Our target is a protein from Gammaproteobacteria, classed among the transposases and their inactivated derivatives; the sequence may cover just one domain.

Target sequence: MARKPRFYLKGIPCHVVQRGNNRQACFFCDEDFGFYINSLQAALQRYSVQLHAFVLMTNHVHLLMTPDDVEGISRVMQSVGRDYVRYVNKHYRRSGTLFEGRHKASQIDSEQYLLQCQRYIELNPVRAKMVPHPAQYHWSSYQYHGLANQLDA

Starting design, a 91-residue minibinder: DALERLLERMSPEQRREYDRLMRRFERSTSPAEVFRVSFRLHDLLNVAIDEVFGEEPDVADIRDEVLEIMEDRLDAQIQEAQRVERAIRAR

A model of the two together, with the target as the first chain:
């Protein structure tokens, strides 16, 4: 059965999750995280999407974004995904996909729930037992909260 | 799946608490409550994972799978609670 086209509403925040194939690692060293973040920043500016929060986990990504138009989030995810997969394949001499299928997306109806979702995202490394406190994880908006606002397009 | 394996092996006390929290989670019409209960569920499940699977070499993979399952359920329940809340406000 063909899936319905994904519809994003202008100005409505979305929680976006993209996972590695079979929960396999998507990031292998600090430089990989950095490349993804730089690619994300460029795509957000290009497609006019605001980033509220993020976490880059070893095998998946959480993003909290508000688009200016119905295509912005999809274009950001396509651009970052393509650029990052190309980088990984070249850098590690591999081929094929890195992420499992389409990203998942869920609408967040209010600013109150936006803050709760931001907290949920930034606490992911603590839930995963990677760090005892979110301040100790470098690849999330908790460390770069002011920086994440600067990544807005 | 890893959650089913965990639920079968966790202590009866933990299982009763899990069932209680899941009932609140599933009945909630408030996204704020769904998030709050989700944090408590994650805390409970992490303790149980450590107790049941803590000595297994793949405990990190087990934790990742359990968390993925719970994240999917959270997303679904948040969407349902938001739908219900909008309907209440429209009355």
């Amino acid at each position: 059965m063909a899936r319905k086209p994904r519809f994003y509403l202008k100005g409505i925040p979305c929680h976006v999750v993209q996972r590695g194939n079979n929960r396999q690692a998507c990031f292998f060293c600090d430089e990989d995280f950095g490349f993804y973040i730089n690619s994300l920043q460029a795509a957000l500016q290009r497609y006019s999407v605001q980033l509220h929060a993020f976490v880059l986990m070893t095998n998946h990504v959480h993003l909290l974004m508000t688009p200016d138009d119905v295509e912005g989030i999809s274009r950001v995810m396509q651009s970052v995904g393509r650029d990052y997969v190309r980088y990984v394949n070249k850098h590690y001499r591999r081929s094929g996909t890195l992420f499992e299928g389409r990203h998942k997306a869920s609408q967040i109806d209010s600013e109150q729930y936006l803050l709760q979702c931001q907290r949920y995202i930034e606490l992911n490394p603590v839930r995963a037992k990677m760090v005892p406190h979110p301040a100790q994880y470098h690849w999330s908006s908790y460390q770069y909260h002011g920086l994440a606002n600067q990544l807005d397009a | 799946d890893a959650l089913e394996r965990l639920l079968e092996r966790m202590s009866p006390e933990q299982r009763r608490e899990y069932d209680r929290l899941m009932r609140r989670f599933e009945r909630s019409t408030s996204p704020a409550e769904v998030f709050r209960v989700s944090f408590r569920l994650h805390d409970l499940l992490n303790v149980a994972i450590d107790e049941v699977f803590g000595e297994e070499p793949d405990v990190a993979d087990i934790r990742d799978e359990v968390l993925e399952i719970m994240e999917d359920r959270l997303d679904a329940q948040i969407q349902e609670a938001q739908r219900v809340e909008r309907a209440i406000r429209a009355r």

The target's site spans strands bearing His15, Arg19 and Ser106, a helical face with Tyr113, Tyr120 and Arg127, and loops carrying Arg23, Asp109 and Lys129. The binder meets it with helices 3 and 4. All the structures and outcomes here are computed predictions, and none comes from an experiment.

Every replacement is made in the binder, on the best design so far, which we call the parent sequence.

## Variant 1: positions 82 and 86

We begin with Gln82 to Phe and Arg86 to Phe, and the variant underperforms the parent sequence in silico by a wide margin. On helix 4, Gln82 hydrogen-bonds to the target's backbone at Gln107 and Asp109, while Arg86 forms a salt bridge with Asp109. Phenylalanine can do neither, which may explain the result, but the variant has no reliable pose to inspect.

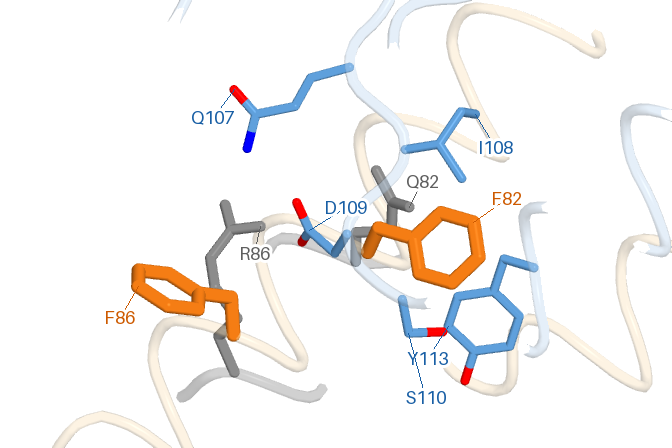
Gln82 to Phe and Arg86 to Phe, laid onto the parent's pose near Gln107, Asp109 and Tyr113, with old side chains gray, new ones orange and target residues blue. Here and below, any dashes link polar atoms that lie close in one sampled model; the text counts only contacts that most of the models share.

## Variant 2: positions 36 and 75

Arg36 to Ser with Asp75 to Phe outperforms the parent in silico, and both replacements are carried forward. Position 36 has no lasting contact either way. On helix 4, Asp75 gives up a hydrogen bond to the target's His15, and the new ring lies against His15, Ser106, Ile108, Cys117 and Tyr120. Covering this largely uncharged patch is the likelier source of the gain, though neither replacement is tested alone.

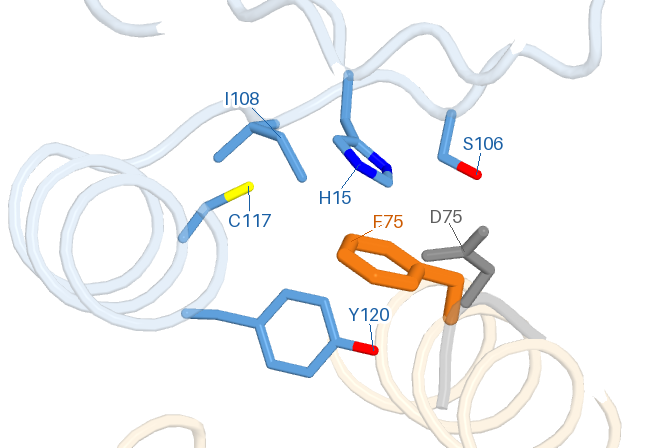
Asp75 to Phe, with the target's His15, Ser106, Ile108, Cys117 and Tyr120.

## Variant 3: positions 75 and 86

With Phe75 to Met and Arg86 to Pro, the variant underperforms in silico. The flexible methionine settles against the target's Val17, Lys104 and Ala105, away from His15 and Tyr120. Proline loses the salt bridge to the target's Asp109 and tends to disrupt helices, so either replacement could be responsible.

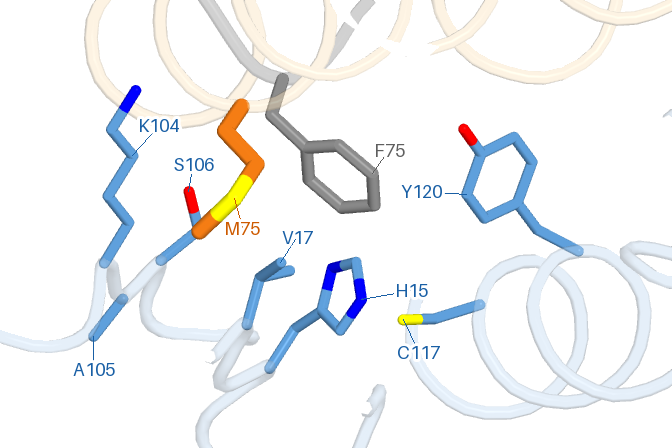
Phe75 to Met, shown with target residues including His15, Val17, Lys104 and Tyr120.

## Variant 4: positions 30 and 86

Ser30 to Ala plus Arg86 to Ser ties with the parent in silico, so the parent stays. Loop position 30 only grazes the target's Tyr113 in either form. Ser86 drops the bridge to the target's Asp109 at no evident cost, suggesting that its loss alone does not explain the earlier setbacks.

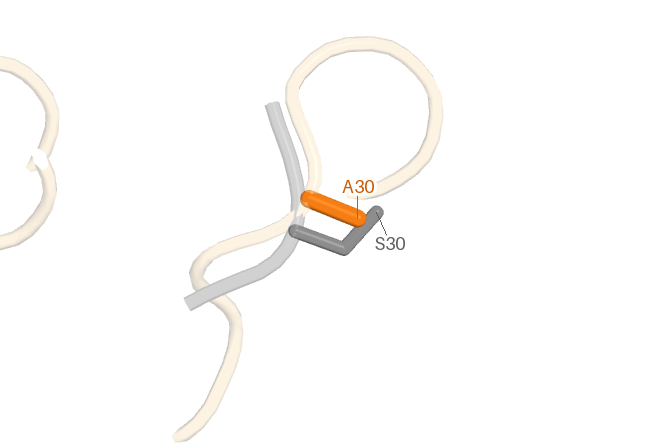
Ser30 to Ala, with no target residue near enough to draw.

## Variant 5: positions 55 and 74

Next come Glu55 to Gly and Leu74 to Met, which together outperform the parent in silico and are kept. Position 55 sits in a loop without a stable target contact, and Met74 rests on the target's Tyr120 as leucine did. Elsewhere, the binder's His42 gains contact with Tyr120, while Phe75 leaves the target's Ile108 and Cys117. These shifts offer no clear explanation.

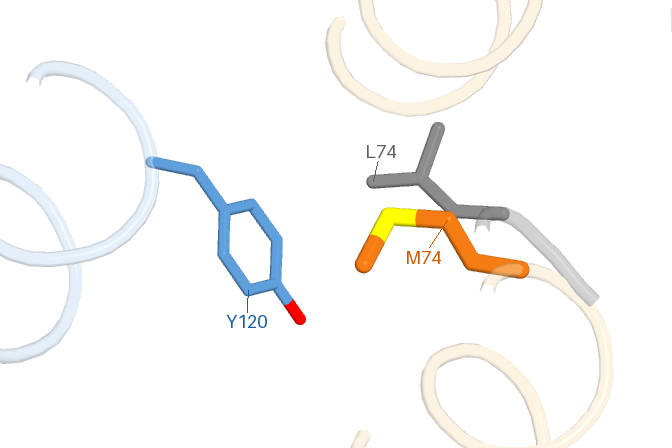
Leu74 to Met beside the target's Tyr120.

## Variant 6: positions 39, 42 and 68

This variant combines Phe39 to Val, His42 to Gln and Glu68 to Gln; it outperforms in silico and becomes the parent sequence. On helix 3, the smaller Val39 keeps the target's Tyr120 but releases Arg119, and Gln42 adds a hydrogen bond to Tyr120. The binder's Asp43 now pairs with the target's Arg127. On helix 4, Gln68 stays against the target's Arg19 and Arg23 without its former salt bridges. A better fit around Tyr120 is plausible, but the credit cannot be divided.

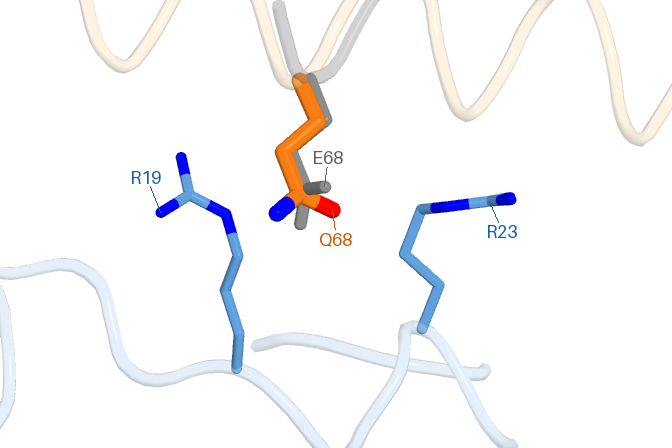
Glu68 to Gln, with the target's Arg19 and Arg23.

## Variant 7: positions 39 and 75

Val39 to Phe and Phe75 to Asp restore two starting residues, and the variant heavily underperforms in silico. Phe39 still meets the target's Tyr120. The parent's Phe75 by now covers target strand residues His15, Val17, Lys104, Ala105 and Ser106, whereas aspartate only brushes Lys104. Alongside variant 2, this suggests that the patch favors a broad nonpolar side chain over a short charged one.

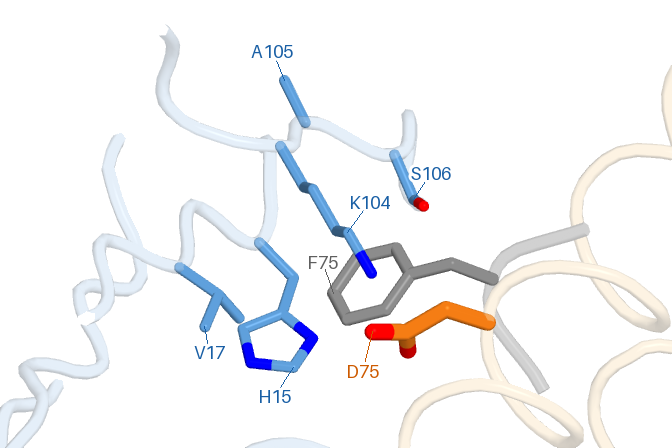
Phe75 to Asp, with the target's His15, Val17, Lys104, Ala105 and Ser106.

## Variant 8: positions 50, 75 and 78

For Asp50 to Leu, Phe75 to Tyr and Ile78 to Trp, the outcome is severe underperformance in silico. Leucine cannot maintain Asp50's salt bridge to the target's Lys129. Tyrosine adds a hydroxyl at the strand patch, and tryptophan adds bulk where Ile78 meets the target's Tyr113. Crowding is possible, but no dependable pose emerges to confirm it.

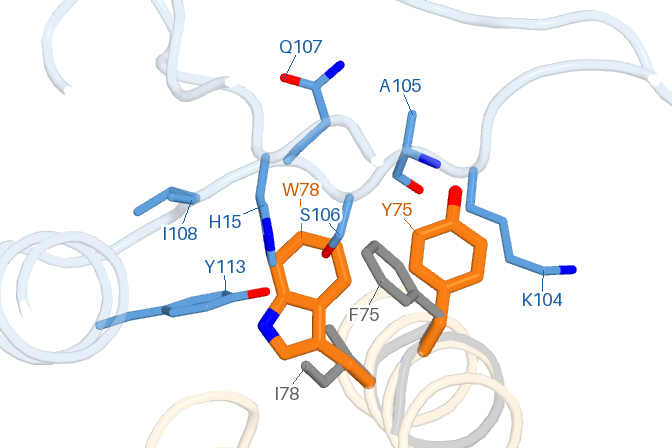
Phe75 to Tyr and Ile78 to Trp, laid onto the parent's pose near the target's His15, Ser106 and Tyr113.

## Variant 9: positions 36, 38 and 68

Ser36 to Arg, Ser38 to Asn and Gln68 to Glu leave performance in silico about level, and are not kept. The first two make little or no target contact. Glu68 regains salt bridges to the target's Arg19 and Arg23, but lies near its like-charged Glu100, and the binder's Asp61 and Asp64 lose their bridges to Arg23. The gains and losses may cancel.

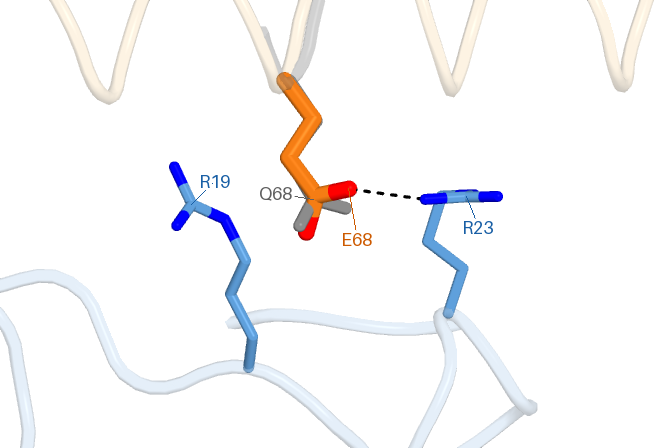
Gln68 to Glu beside the target's Arg19 and Arg23.

## Variant 10: positions 31 and 64

Pro31 to Asp with Asp64 to Asn matches the parent in silico. On helix 3, Asp31 stays on the target's Tyr113 but brings a negative charge near Asp109. On helix 4, Asn64 loses a salt bridge to the target's Arg23 and a hydrogen bond to Asn59. Both changes look unfavorable, yet these positions seem forgiving.

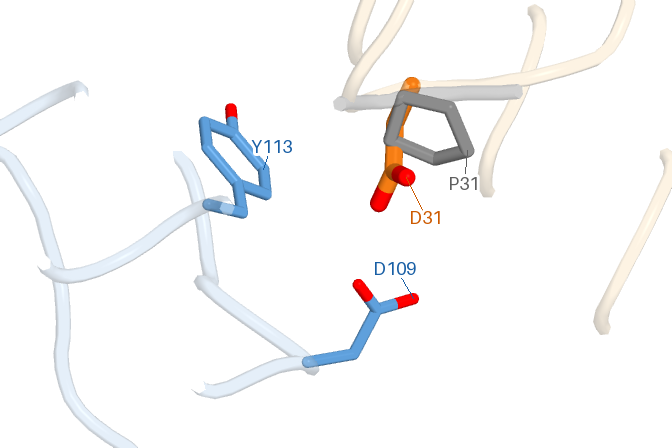
Pro31 to Asp, with the target's Asp109 and Tyr113.

## Variant 11: positions 65 and 67

After Glu65 to Ser and Leu67 to Lys, both on helix 4, we see no real change in silico. Serine gives up the salt bridge to the target's Arg23. Lysine trades leucine's contact with the target's Arg127 for hydrogen bonds to His60 and Asn124, which may compensate.

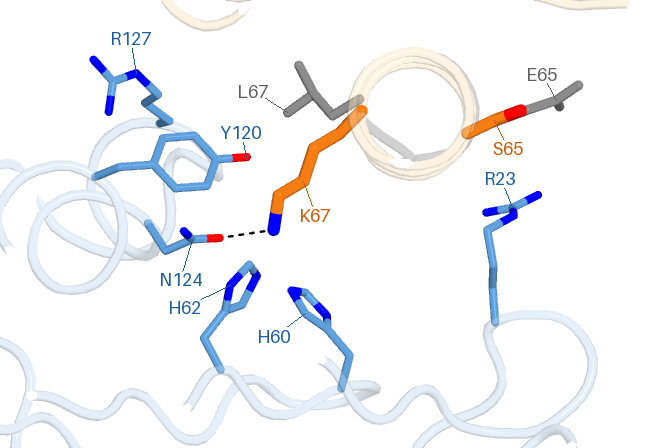
Leu67 to Lys and Glu65 to Ser, with target residues including Arg23, His60, Asn124 and Arg127.

## Variant 12: positions 39 and 68

The variant carrying Val39 to Leu and Gln68 to Asp underperforms in silico. Leu39 still touches the target's Tyr120, and Asp68 bridges to Arg19, but the binder's Asp43 loses the target's Arg127, while Asp61 and Asp64 lose Arg23. Since glutamate at 68 was tolerated, charge alone is an unlikely cause; aspartate's shorter reach or leucine's extra bulk may matter.

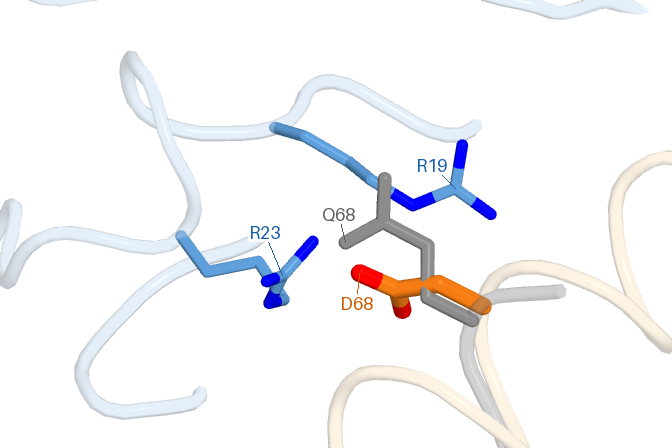
Gln68 to Asp, with the target's Arg19 and Arg23.

## Variant 13: positions 61 and 65

Asp61 to Ser and Glu65 to Lys together perform on a par with the parent in silico. Both remove salt bridges from helix 4 to the target's Arg23, and lysine even puts a positive charge beside it. This loop arginine seems not to depend on either partner, perhaps because the binder's Asp64 remains.

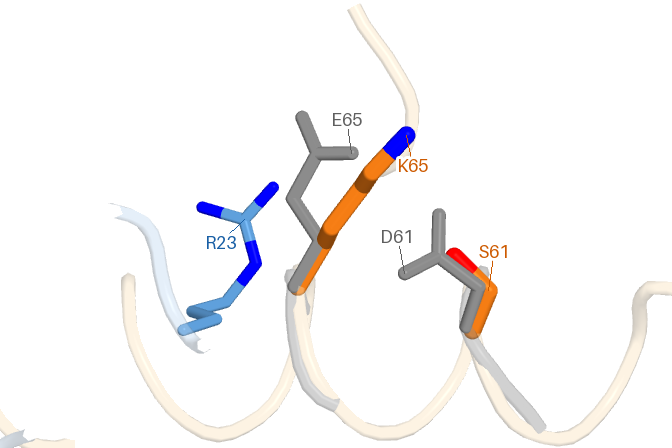
Glu65 to Lys and Asp61 to Ser around the target's Arg23.

## Variant 14: positions 35, 39 and 78

Here we have Phe35 to Tyr, Val39 to Gln and Ile78 to Ser, a combination that underperforms in silico. Tyr35 keeps its contacts along the target's helix and hydrogen-bonds to His15, while Gln39 bonds to the target's Gln116. Ser78, however, hardly reaches the target's Tyr113, where isoleucine sat. The new bonds may not repay the cost of making this nonpolar face more polar.

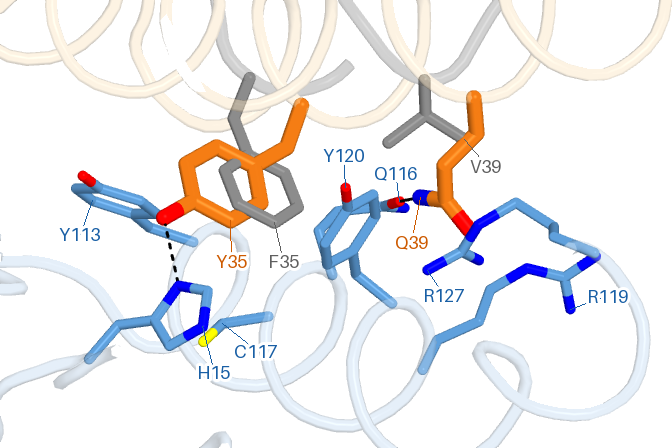
Phe35 to Tyr and Val39 to Gln, with target residues including His15, Tyr113, Gln116 and Tyr120.

## Variant 15: positions 42, 71 and 85

Gln42 to Val, Glu71 to Val and Glu85 to Val make a variant that underperforms sharply in silico. Val42 loses the hydrogen bond to the target's Tyr120. Val71 loses Glu71's salt bridge to the target's Arg19 and its hydrogen bonds to His62 and Tyr120. Removing Glu85's charge near the target's Asp109 should be harmless, so the broken polar network is the probable cause, although valine also suits helices poorly.

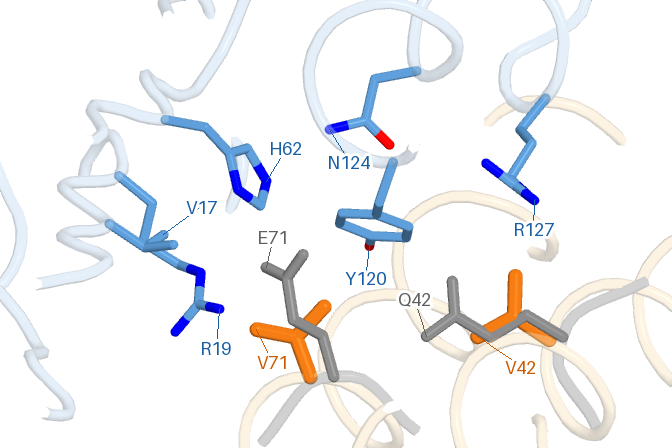
Glu71 to Val and Gln42 to Val, with target residues including Arg19, His62, Tyr120 and Arg127.

## Variant 16: positions 31 and 64

With Pro31 to Lys and Asp64 to Glu, the variant holds even in silico. Lys31 hydrogen-bonds to the target's Gln107 backbone, but the binder's Gln82 loses its bond there, so this looks like an exchange. Glu64 preserves aspartate's links to the target's Arg23 and Asn59.

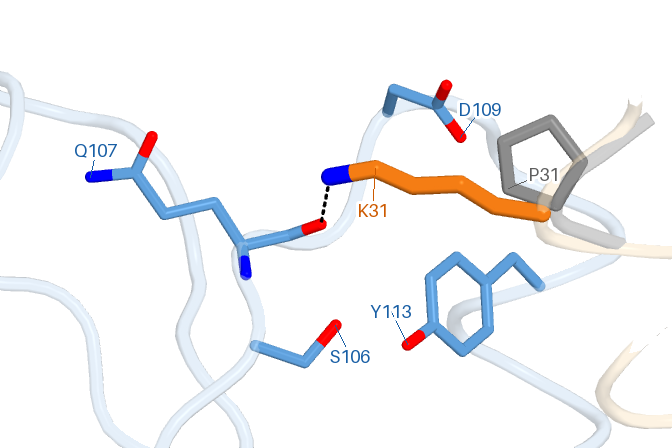
Pro31 to Lys, with the target's Ser106, Gln107, Asp109 and Tyr113.

## Variant 17: positions 31 and 64

Pro31 to Ser, paired with Asp64 to Glu, neither outperforms nor underperforms in silico. Ser31 hydrogen-bonds to the target's Asp109 and stays on Tyr113, while Glu64 again holds Arg23 and Asn59. Position 31 appears to accept quite different side chains.

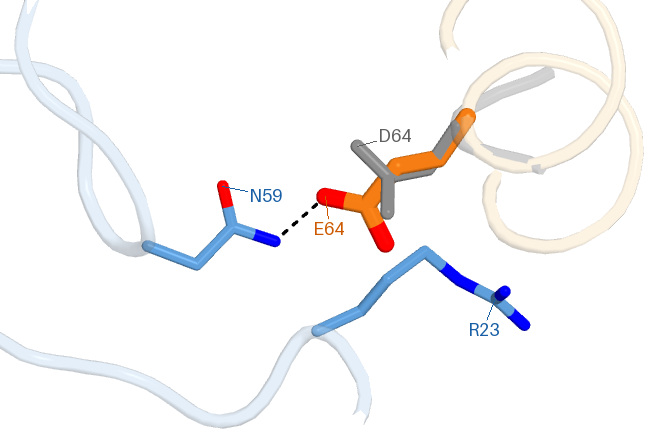
Asp64 to Glu, with the target's Arg23 and Asn59.

## What the target asks for

The best design overall is variant 6, which far outperforms the starting design in silico and has a confidently predicted interface. Its replacements are Ser36, Val39, Gln42, Gly55, Gln68, Met74 and Phe75.

Final sequence: DALERLLERMSPEQRREYDRLMRRFERSTSPAEVFSVSVRLQDLLNVAIDEVFGGEPDVADIRDEVLQIMEDRMFAQIQEAQRVERAIRAR

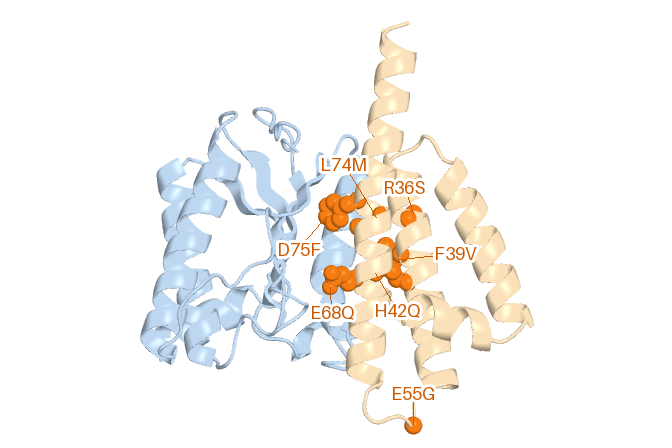
The final complex, with the target pale blue, the binder pale orange and side chains that differ from the start as orange spheres.

The predictions favor a nonpolar center on the binder: Phe75 over the target's strands, Phe35 along its helix, a compact Val39 on its Tyr120 and Ile78 on its Tyr113. Beside these, they favor polar side chains with enough reach, namely Gln42 and Glu71 bonding to the target's Tyr120, with Glu71 also engaging Arg19 and His62. Glutamine or glutamate suits position 68. Gln82 and Asp50 are prudent to keep, though each was replaced only in company.

Binder positions 31, 61, 64 and 65 look permissive, as does 86 for serine, and extra bonds at these edges bring no predicted gain. The predictions argue against aspartate at 75, valines in the polar network, a more polar center, and added aromatic bulk around 78, 82 and 86. Because the replacements came in groups, these are inferences about each position, with the most consistent support for phenylalanine at 75.